A binder at this site has to cover exposed hydrophobic side chains while accommodating the acidic ones among them. Burying a greasy surface releases water, but burying a charge without a partner is costly. The target is a bacterial carrier domain-containing protein, and the binder is a 63-residue minibinder with three helices. All structures here are computed rather than measured, so read every effect on binding as a prediction.

Target sequence: MRYAAMPPDFLKEETAMNDATIELESALEDKLRAFLVRLLKLDEDQPLPADADLIQQIGLDSIEAFDAIATLHELLDAVIPENFNPKVVNSIRTLARYVLDAFGDEAARRFVALDLETVTAFDAEEDL

Starting binder: QLSFFVDFLKYFRFLSEQTGTTGSSGSFRERRVETLQLVAEEFPGDEKEEIQKQLDRYRRRRQ

Structure prediction before any mutation:
Amino acid sequence: MRYAAMPPDFLKEETAMNDATIELESALEDKLRAFLVRLLKLDEDQPLPADADLIQQIGLDSIEAFDAIATLHELLDAVIPENFNPKVVNSIRTLARYVLDAFGDEAARRFVALDLETVTAFDAEEDL
Amino acid sequence: QLSFFVDFLKYFRFLSEQTGTTGSSGSFRERRVETLQLVAEEFPGDEKEEIQKQLDRYRRRRQ
Repeated sequence: MRYAAMPPDFLKEETAMNDATIELESALEDKLRAFLVRLLKLDEDQPLPADADLIQQIGLDSIEAFDAIATLHELLDAVIPENFNPKVVNSIRTLARYVLDAFGDEAARRFVALDLETVTAFDAEEDL
Repeated sequence: QLSFFVDFLKYFRFLSEQTGTTGSSGSFRERRVETLQLVAEEFPGDEKEEIQKQLDRYRRRRQ
């Protein structure tokens, strides 16, 4: 009743669904990290754990937080909600949870698949 | 903590609703600067100066 007692769908889908769920959230966190590094011109070698408080870890200020949230929603082709919770910017993990909660798995998969070359980390003054 | 962050978001939403859909290269950046300037116009002397300092710091970081 040990190994073979588990339903085959549990073996396949439990592992695959758990891995796929963990993989999506982890991929989203990794993508959000790359997004912040590019947007805010962070050192690519600097450790940025998903649970780290962004204000403490990278010195996130109000304009950087605004730029990140505005750019994130523009990349998602989405409107910033009226009741946006500012605690969403506390960490990469809270950002990832917000994307999943507010826009769902399909939007998260699209964001993970985005080419970040469109993020204007080098917004030139001449564009103003 | 994050001074004026919610105000920046509020005015950005307002501007985005007014202009809607026309995105062009560089338009993201222009909308942020425009938003920050609008928020600065809404606040009196000391708070306006603080927003301007934040904007100046933001511009330096891009270089």

The binder's first helix lies across target F66, I69, F84 and P86, while its second and third face target I63, F66 and the acids E64, D67 and E74. Every swap is in the binder, and each variant is built on and compared with the current lead, initially the starting design.

Q: If F12I is made in helix 1, would you expect a stronger or weaker binder?

A: Neither; predicted binding is comparable. Binder F12 spans target F66, A70, E74 and I80, whereas the smaller isoleucine reaches only F66. The binder resettles, and new contacts from its F4 to target S62 and its F28 to target F66 may compensate. The current lead stays.

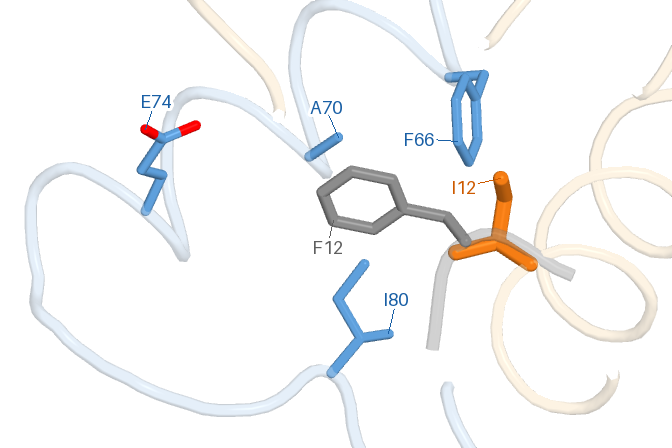
F12I beside target F66, A70, E74 and I80, with the old side chain gray, the new one orange and target residues blue. Only one of the repeated predictions is pictured each time, with dashes for its possible hydrogen bonds; the text goes by what most predictions agree on, which may be fewer bonds.

Q: True or false: R32Y, in helix 2, costs the binder some predicted binding.

A: True, a great deal, and the variant cannot be placed reliably. Binder R32 lies against target F66 and A70, forms salt bridges with D67 and E74, and hydrogen-bonds to T71. A rigid, neutral ring probably suits this acidic patch poorly.

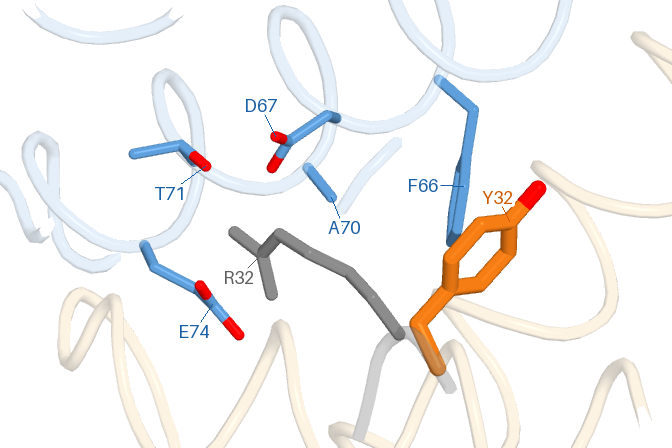
R32Y laid onto the earlier pose, near target F66, D67, A70, T71 and E74.

Q: What is your verdict on F8P/Q54N: a help, a hindrance or neither?

A: A large predicted hindrance, leaving no trustworthy binding arrangement. Binder F8 covers target S62, I63 and F66, and binder Q54 also meets I63. Proline removes the ring and may disrupt helix 1, while asparagine shortens the reach from helix 3. Either could contribute.

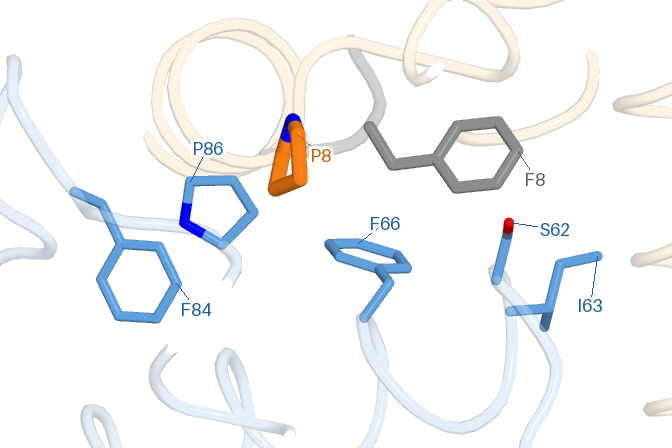
F8P laid onto the earlier pose, near target S62, I63 and F66.

Q: Claim: the R32I variant and the current lead bind about equally. True or false?

A: False; the variant is predicted to bind far worse, and its placement is uncertain. Isoleucine offers nothing polar to target D67, T71 or E74. Together with the tyrosine result, this suggests that position 32 needs a flexible, positively charged side chain.

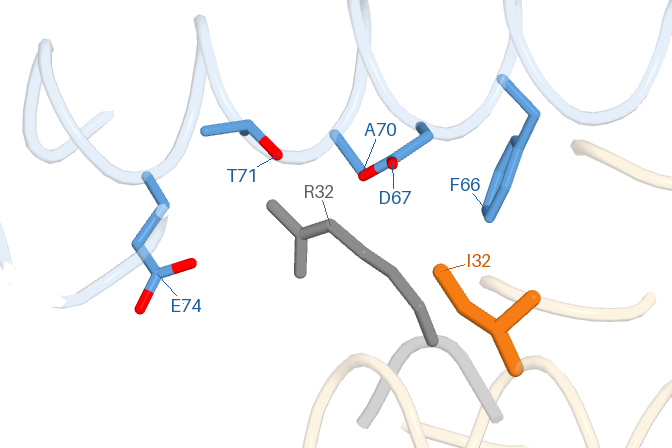
R32I with target F66, D67, A70, T71 and E74.

Q: Does F5A/F8V/Q54L improve the fit to the target?

A: No, predicted binding worsens sharply, with no dependable pose. Binder F5 fills a hydrophobic patch formed by target A65, F66, I69, F84, P86 and V89. Shrinking both it and F8 plausibly leaves much of the site uncovered, though losing the amide of binder Q54 may matter too.

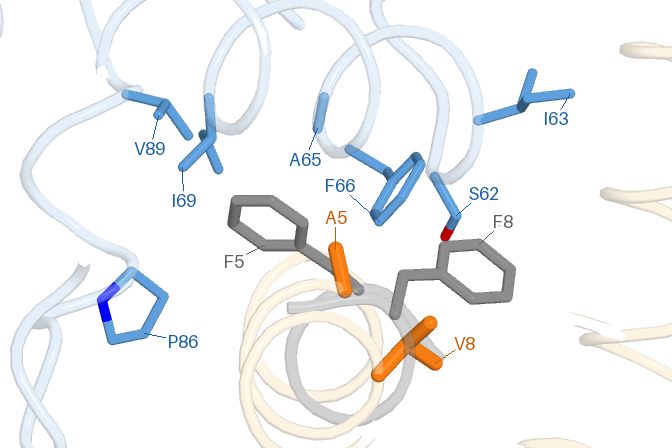
F5A and F8V among target I63, F66, I69, P86 and V89.

Q: What does L2Y/R13S/Y58H do to binding?

A: It greatly weakens predicted binding, and no convincing complex emerges. Three separate footholds change together: binder L2 against target I55, D61 and S62; binder R13 along target I80 to E82; and binder Y58, which touches target I63 and hydrogen-bonds to D67. Their effects cannot be separated.

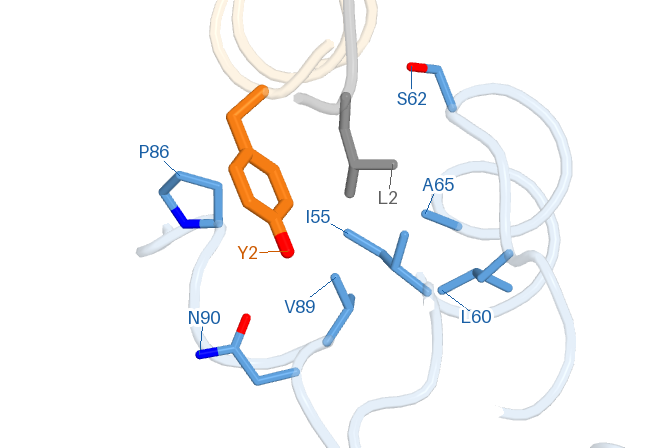
L2Y laid onto the earlier pose, near target I55, L60 and S62.

Q: With F12Y, would you expect a stronger or weaker binder?

A: Stronger, by prediction. The ring still covers target F66, A70 and I80, and the added hydroxyl hydrogen-bonds to target E74. Tyrosine seems suited to this boundary between greasy and acidic surfaces, although the isoleucine variant suggests a ring is not essential. This variant becomes the current lead.

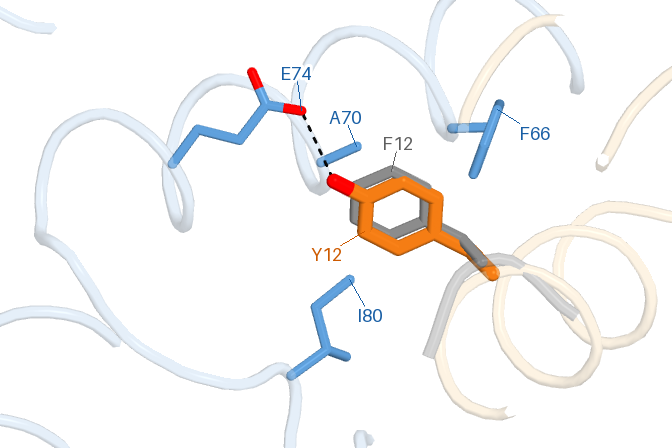
F12Y with target F66, A70, E74 and I80.

Q: True or false: V6M/F28L/L36I costs the binder some predicted binding.

A: False; it gains a great deal in the prediction. In helix 1, methionine keeps valine's contact with target P86 and extends to F84. In helix 2, L28 still meets target E74, while I36 retains target I63 and F66 and adds the terminal L128. Binder Q54 also gains a hydrogen bond to the backbone of target I63. Broader hydrophobic coverage is a plausible cause, but no swap can take sole credit. All three carry forward.

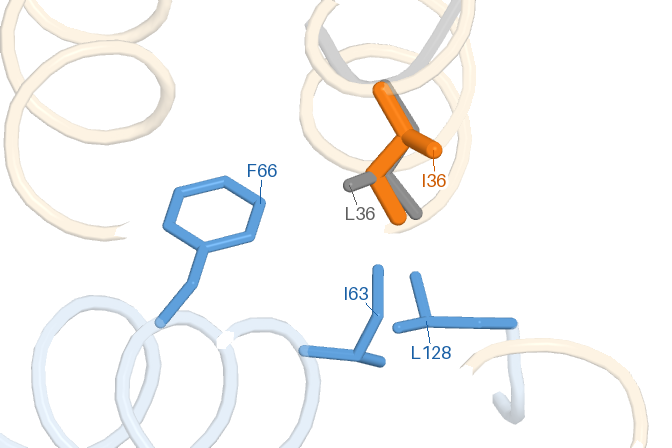
L36I with target I63, F66 and L128.

Q: Is D7E/Q54E/R62L a help, a hindrance or neither?

A: A predicted hindrance. In the current lead, binder R62 in helix 3 forms salt bridges with target D67 and D127 and hydrogen-bonds to the backbone of L39; leucine keeps only a contact with target K41. Binder E54 loses glutamine's bonds to the backbone of target S62 and I63 and brings negative charge close to D61. Position 7 has no lasting contact either way, so the other swaps are likelier causes.

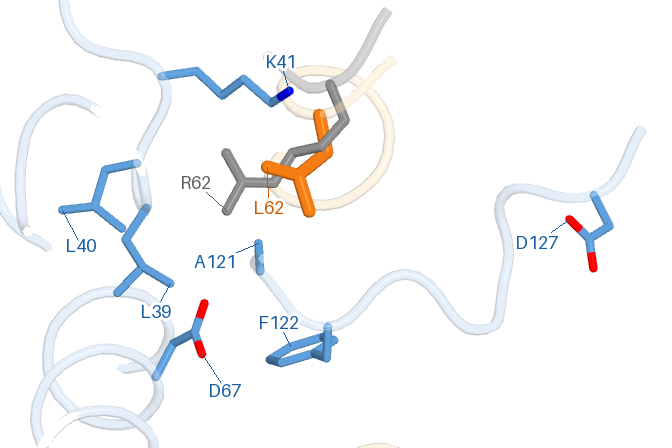
R62L near target L39, K41, D67 and D127.

Q: Claim: the R13H/R29G variant and the current lead bind about equally. True or false?

A: False; predicted binding is far worse. Binder R13 rests against target I80 and E82, whereas histidine only grazes V79 and I80. Binder R29, in helix 2, meets target E126 and hydrogen-bonds to the backbone of D127; glycine does neither and may loosen the helix. Binder V33, Y58 and R59 also release target L128, suggesting a poorer hold on the target's tail.

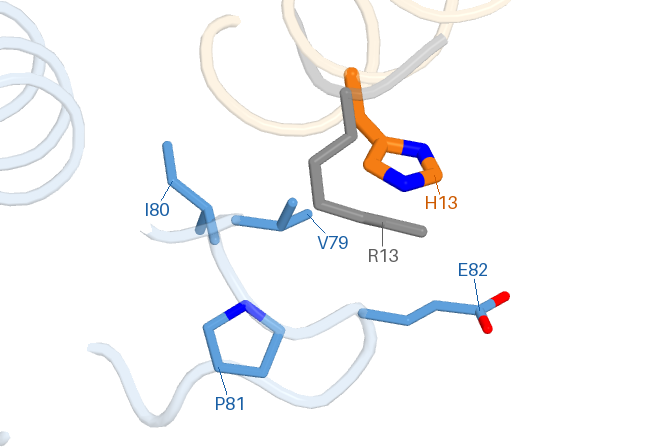
R13H beside target V79, I80, P81 and E82.

Q: Does R62A improve the fit to the target?

A: No, predicted binding worsens greatly. Alanine gives up the salt bridges to target D67 and D127, the bond to L39 and even the K41 contact that leucine keeps. This lone swap supports the inference that arginine's reach and charge anchor the end of helix 3.

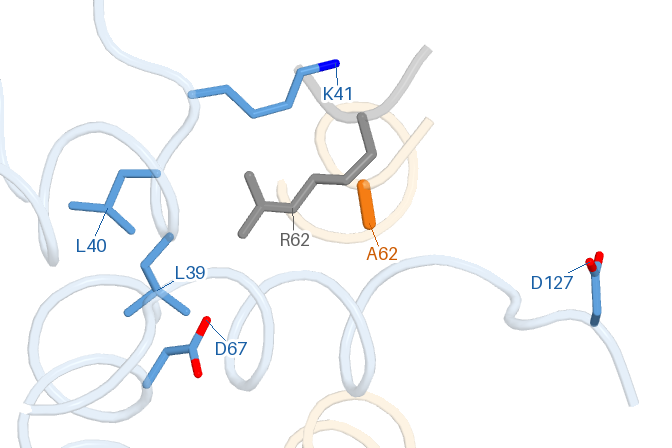
R62A near target L39, K41, D67 and D127.

Q: What does I51L, in helix 3, do to binding?

A: It weakens predicted binding considerably. Isoleucine only brushes target I63, and leucine actually sits more firmly against it. Elsewhere, binder M6 loses target F84 while binder L9 gains target I80. These contacts do not explain so large a drop.

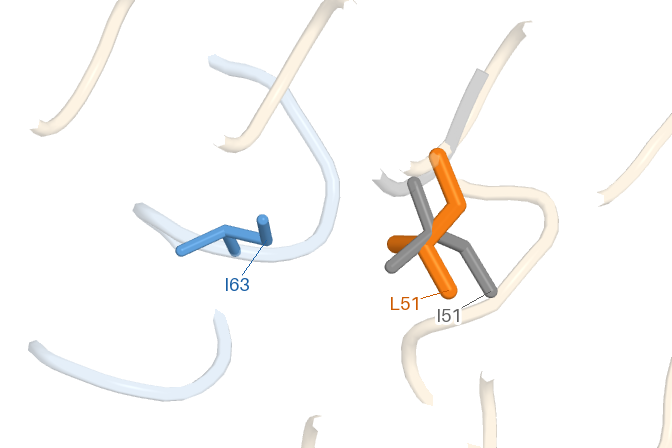
I51L beside target I63.

Q: With I51F/R57L, would you expect a stronger or weaker binder?

A: Much weaker, by prediction. Phenylalanine makes fuller contact with target I63, but leucine abandons binder R57's salt bridges to target D61 and E64 and its bond to the backbone of G59. Binder Q54 loses its bonds to the target backbone too. Charge loss is a plausible cause, but position 51 is sensitive by itself in this lead.

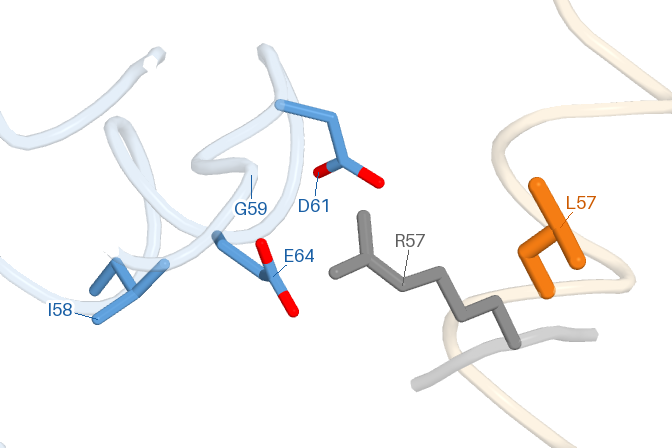
R57L near target I58, G59, D61 and E64.

Q: True or false: I51N costs the binder some predicted binding.

A: True, a large amount. Asparagine skims target I63 much as isoleucine does, so local contacts explain little. As in the other position 51 variants, binder M6 loses target F84, which hints at an indirect effect on how the helices sit.

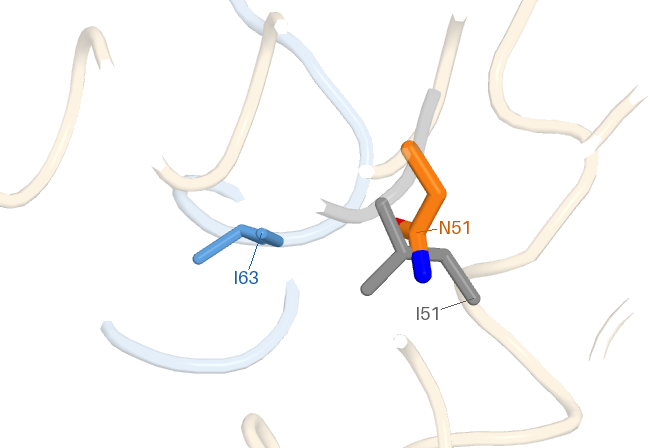
I51N beside target I63.

Q: How do you judge F4L/L9Q/Y58F: a help, a hindrance or neither?

A: A large predicted hindrance. Binder L4 keeps the backbone bond to target S62 and adds contact there. Binder Q9, however, leaves leucine's hydrophobic partners, target F66, I69 and F84, for I80 and the backbone of P81. Binder F58 lacks the hydroxyl that bonds to target D67 and also loses L128. Either loss could account for the decline.

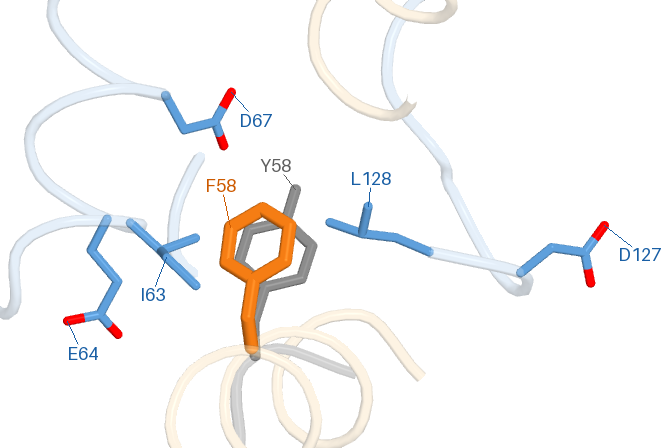
Y58F with target I63, D67 and L128.

Q: Claim: the F8Y/L55D/Y58N variant and the current lead bind about equally. True or false?

A: False; the variant is predicted to bind far worse. Binder Y8 preserves the contacts with target S62, I63 and F66. In helix 3, D55 loses leucine's faint contact with target I63 and L128, and N58 only skims target E64, giving up I63, D67 and L128. The binder shifts position, so the helix 3 swaps look likelier to be responsible.

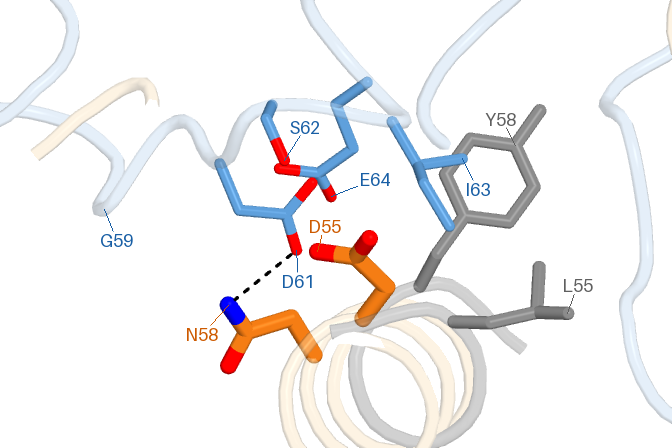
Y58N and L55D near target D61, I63 and E64, with the old binder laid onto the new pose.

Q: Does R32K/F43K improve the fit to the target?

A: Yes, predicted binding improves. Binder K32 keeps arginine's contacts with target F66, A70 and L128, its salt bridge to D67 and its hydrogen bond to T71. Target E74 loses its bonds to binder positions 32 and 12 but pairs with binder R31. Position 43, in a loop, makes no lasting target contact before or after. Lysine seems to supply the charge that tyrosine and isoleucine lack, though the gain cannot be assigned to one swap. Both join the current lead.

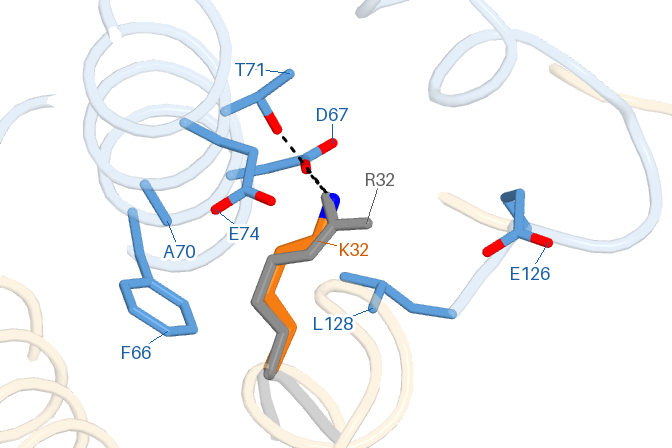
R32K with target F66, D67, T71, E74 and L128.

Q: What does I51L do to binding in this new lead?

A: Nothing notable; predicted binding holds steady. Both side chains only brush target I63, and binder L28 picks up target A70. The same swap is costly in the previous lead, so its effect appears to depend on the surrounding sequence. The current lead keeps I51.

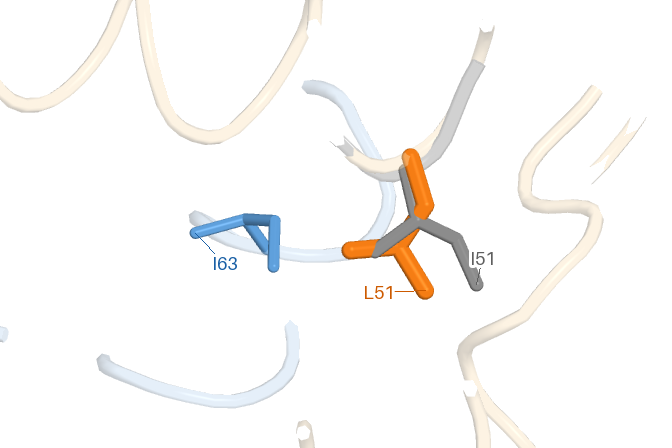
I51L beside target I63.

Q: With Q1M, at the binder's N-terminus, would you expect a stronger or weaker binder?

A: Weaker, by prediction. Glutamine rests against target I55, while methionine, though greasier, hardly reaches it. Farther away, binder R29, K32 and V33 lose contacts with target D127 or L128, while binder Y12 regains target E74 and K32 pairs with target D123. Why a terminal swap causes this rearrangement is unclear.

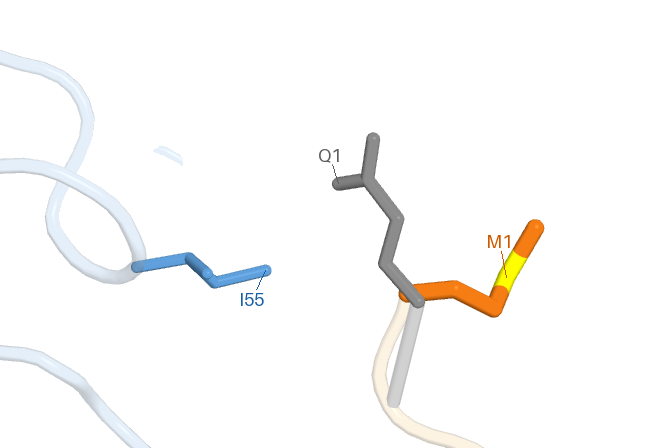
Q1M beside target I55.

The best design overall carries V6M/F12Y/F28L/R32K/L36I/F43K. It is predicted to bind far better than the start, with a confidently modelled interface.

Final binder: QLSFFMDFLKYYRFLSEQTGTTGSSGSLRERKVETIQLVAEEKPGDEKEEIQKQLDRYRRRRQ

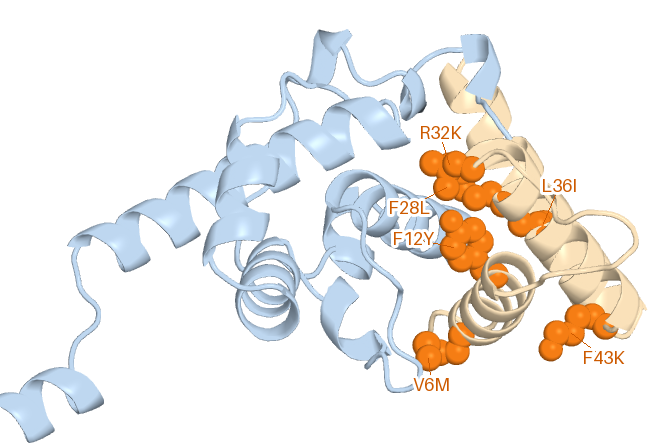
The whole final complex, with the target pale blue, the binder pale orange and side chains that differ from the start as orange spheres.

The predictions favor a hydrophobic center with a positively charged rim. Binder F5, M6, F8, L9 and I36 supply rings and greasy chains to cover target I63, F66, I69, F84 and P86. At the edges, they favor tyrosine at binder positions 12 and 58, where nonpolar surface meets an acid, and a neutral amide at 54 to bond with the target backbone.

Around that center, the models favor long basic side chains: binder K32 toward target D67, R62 toward D67 and D127, and R57 toward D61 and E64, with R13 and R29 reaching the target's loop and tail. Support is most direct for positions 32 and 62, which are each changed alone; most others are tested only in combination or not at all.

The predictions argue against removing those charges, shrinking the central rings, putting proline or glycine into the helices, and placing acids near target acids. They also favor keeping binder Q1 and I51, where extra greasiness brings no predicted gain and a lightly touching residue can matter more than its contacts suggest.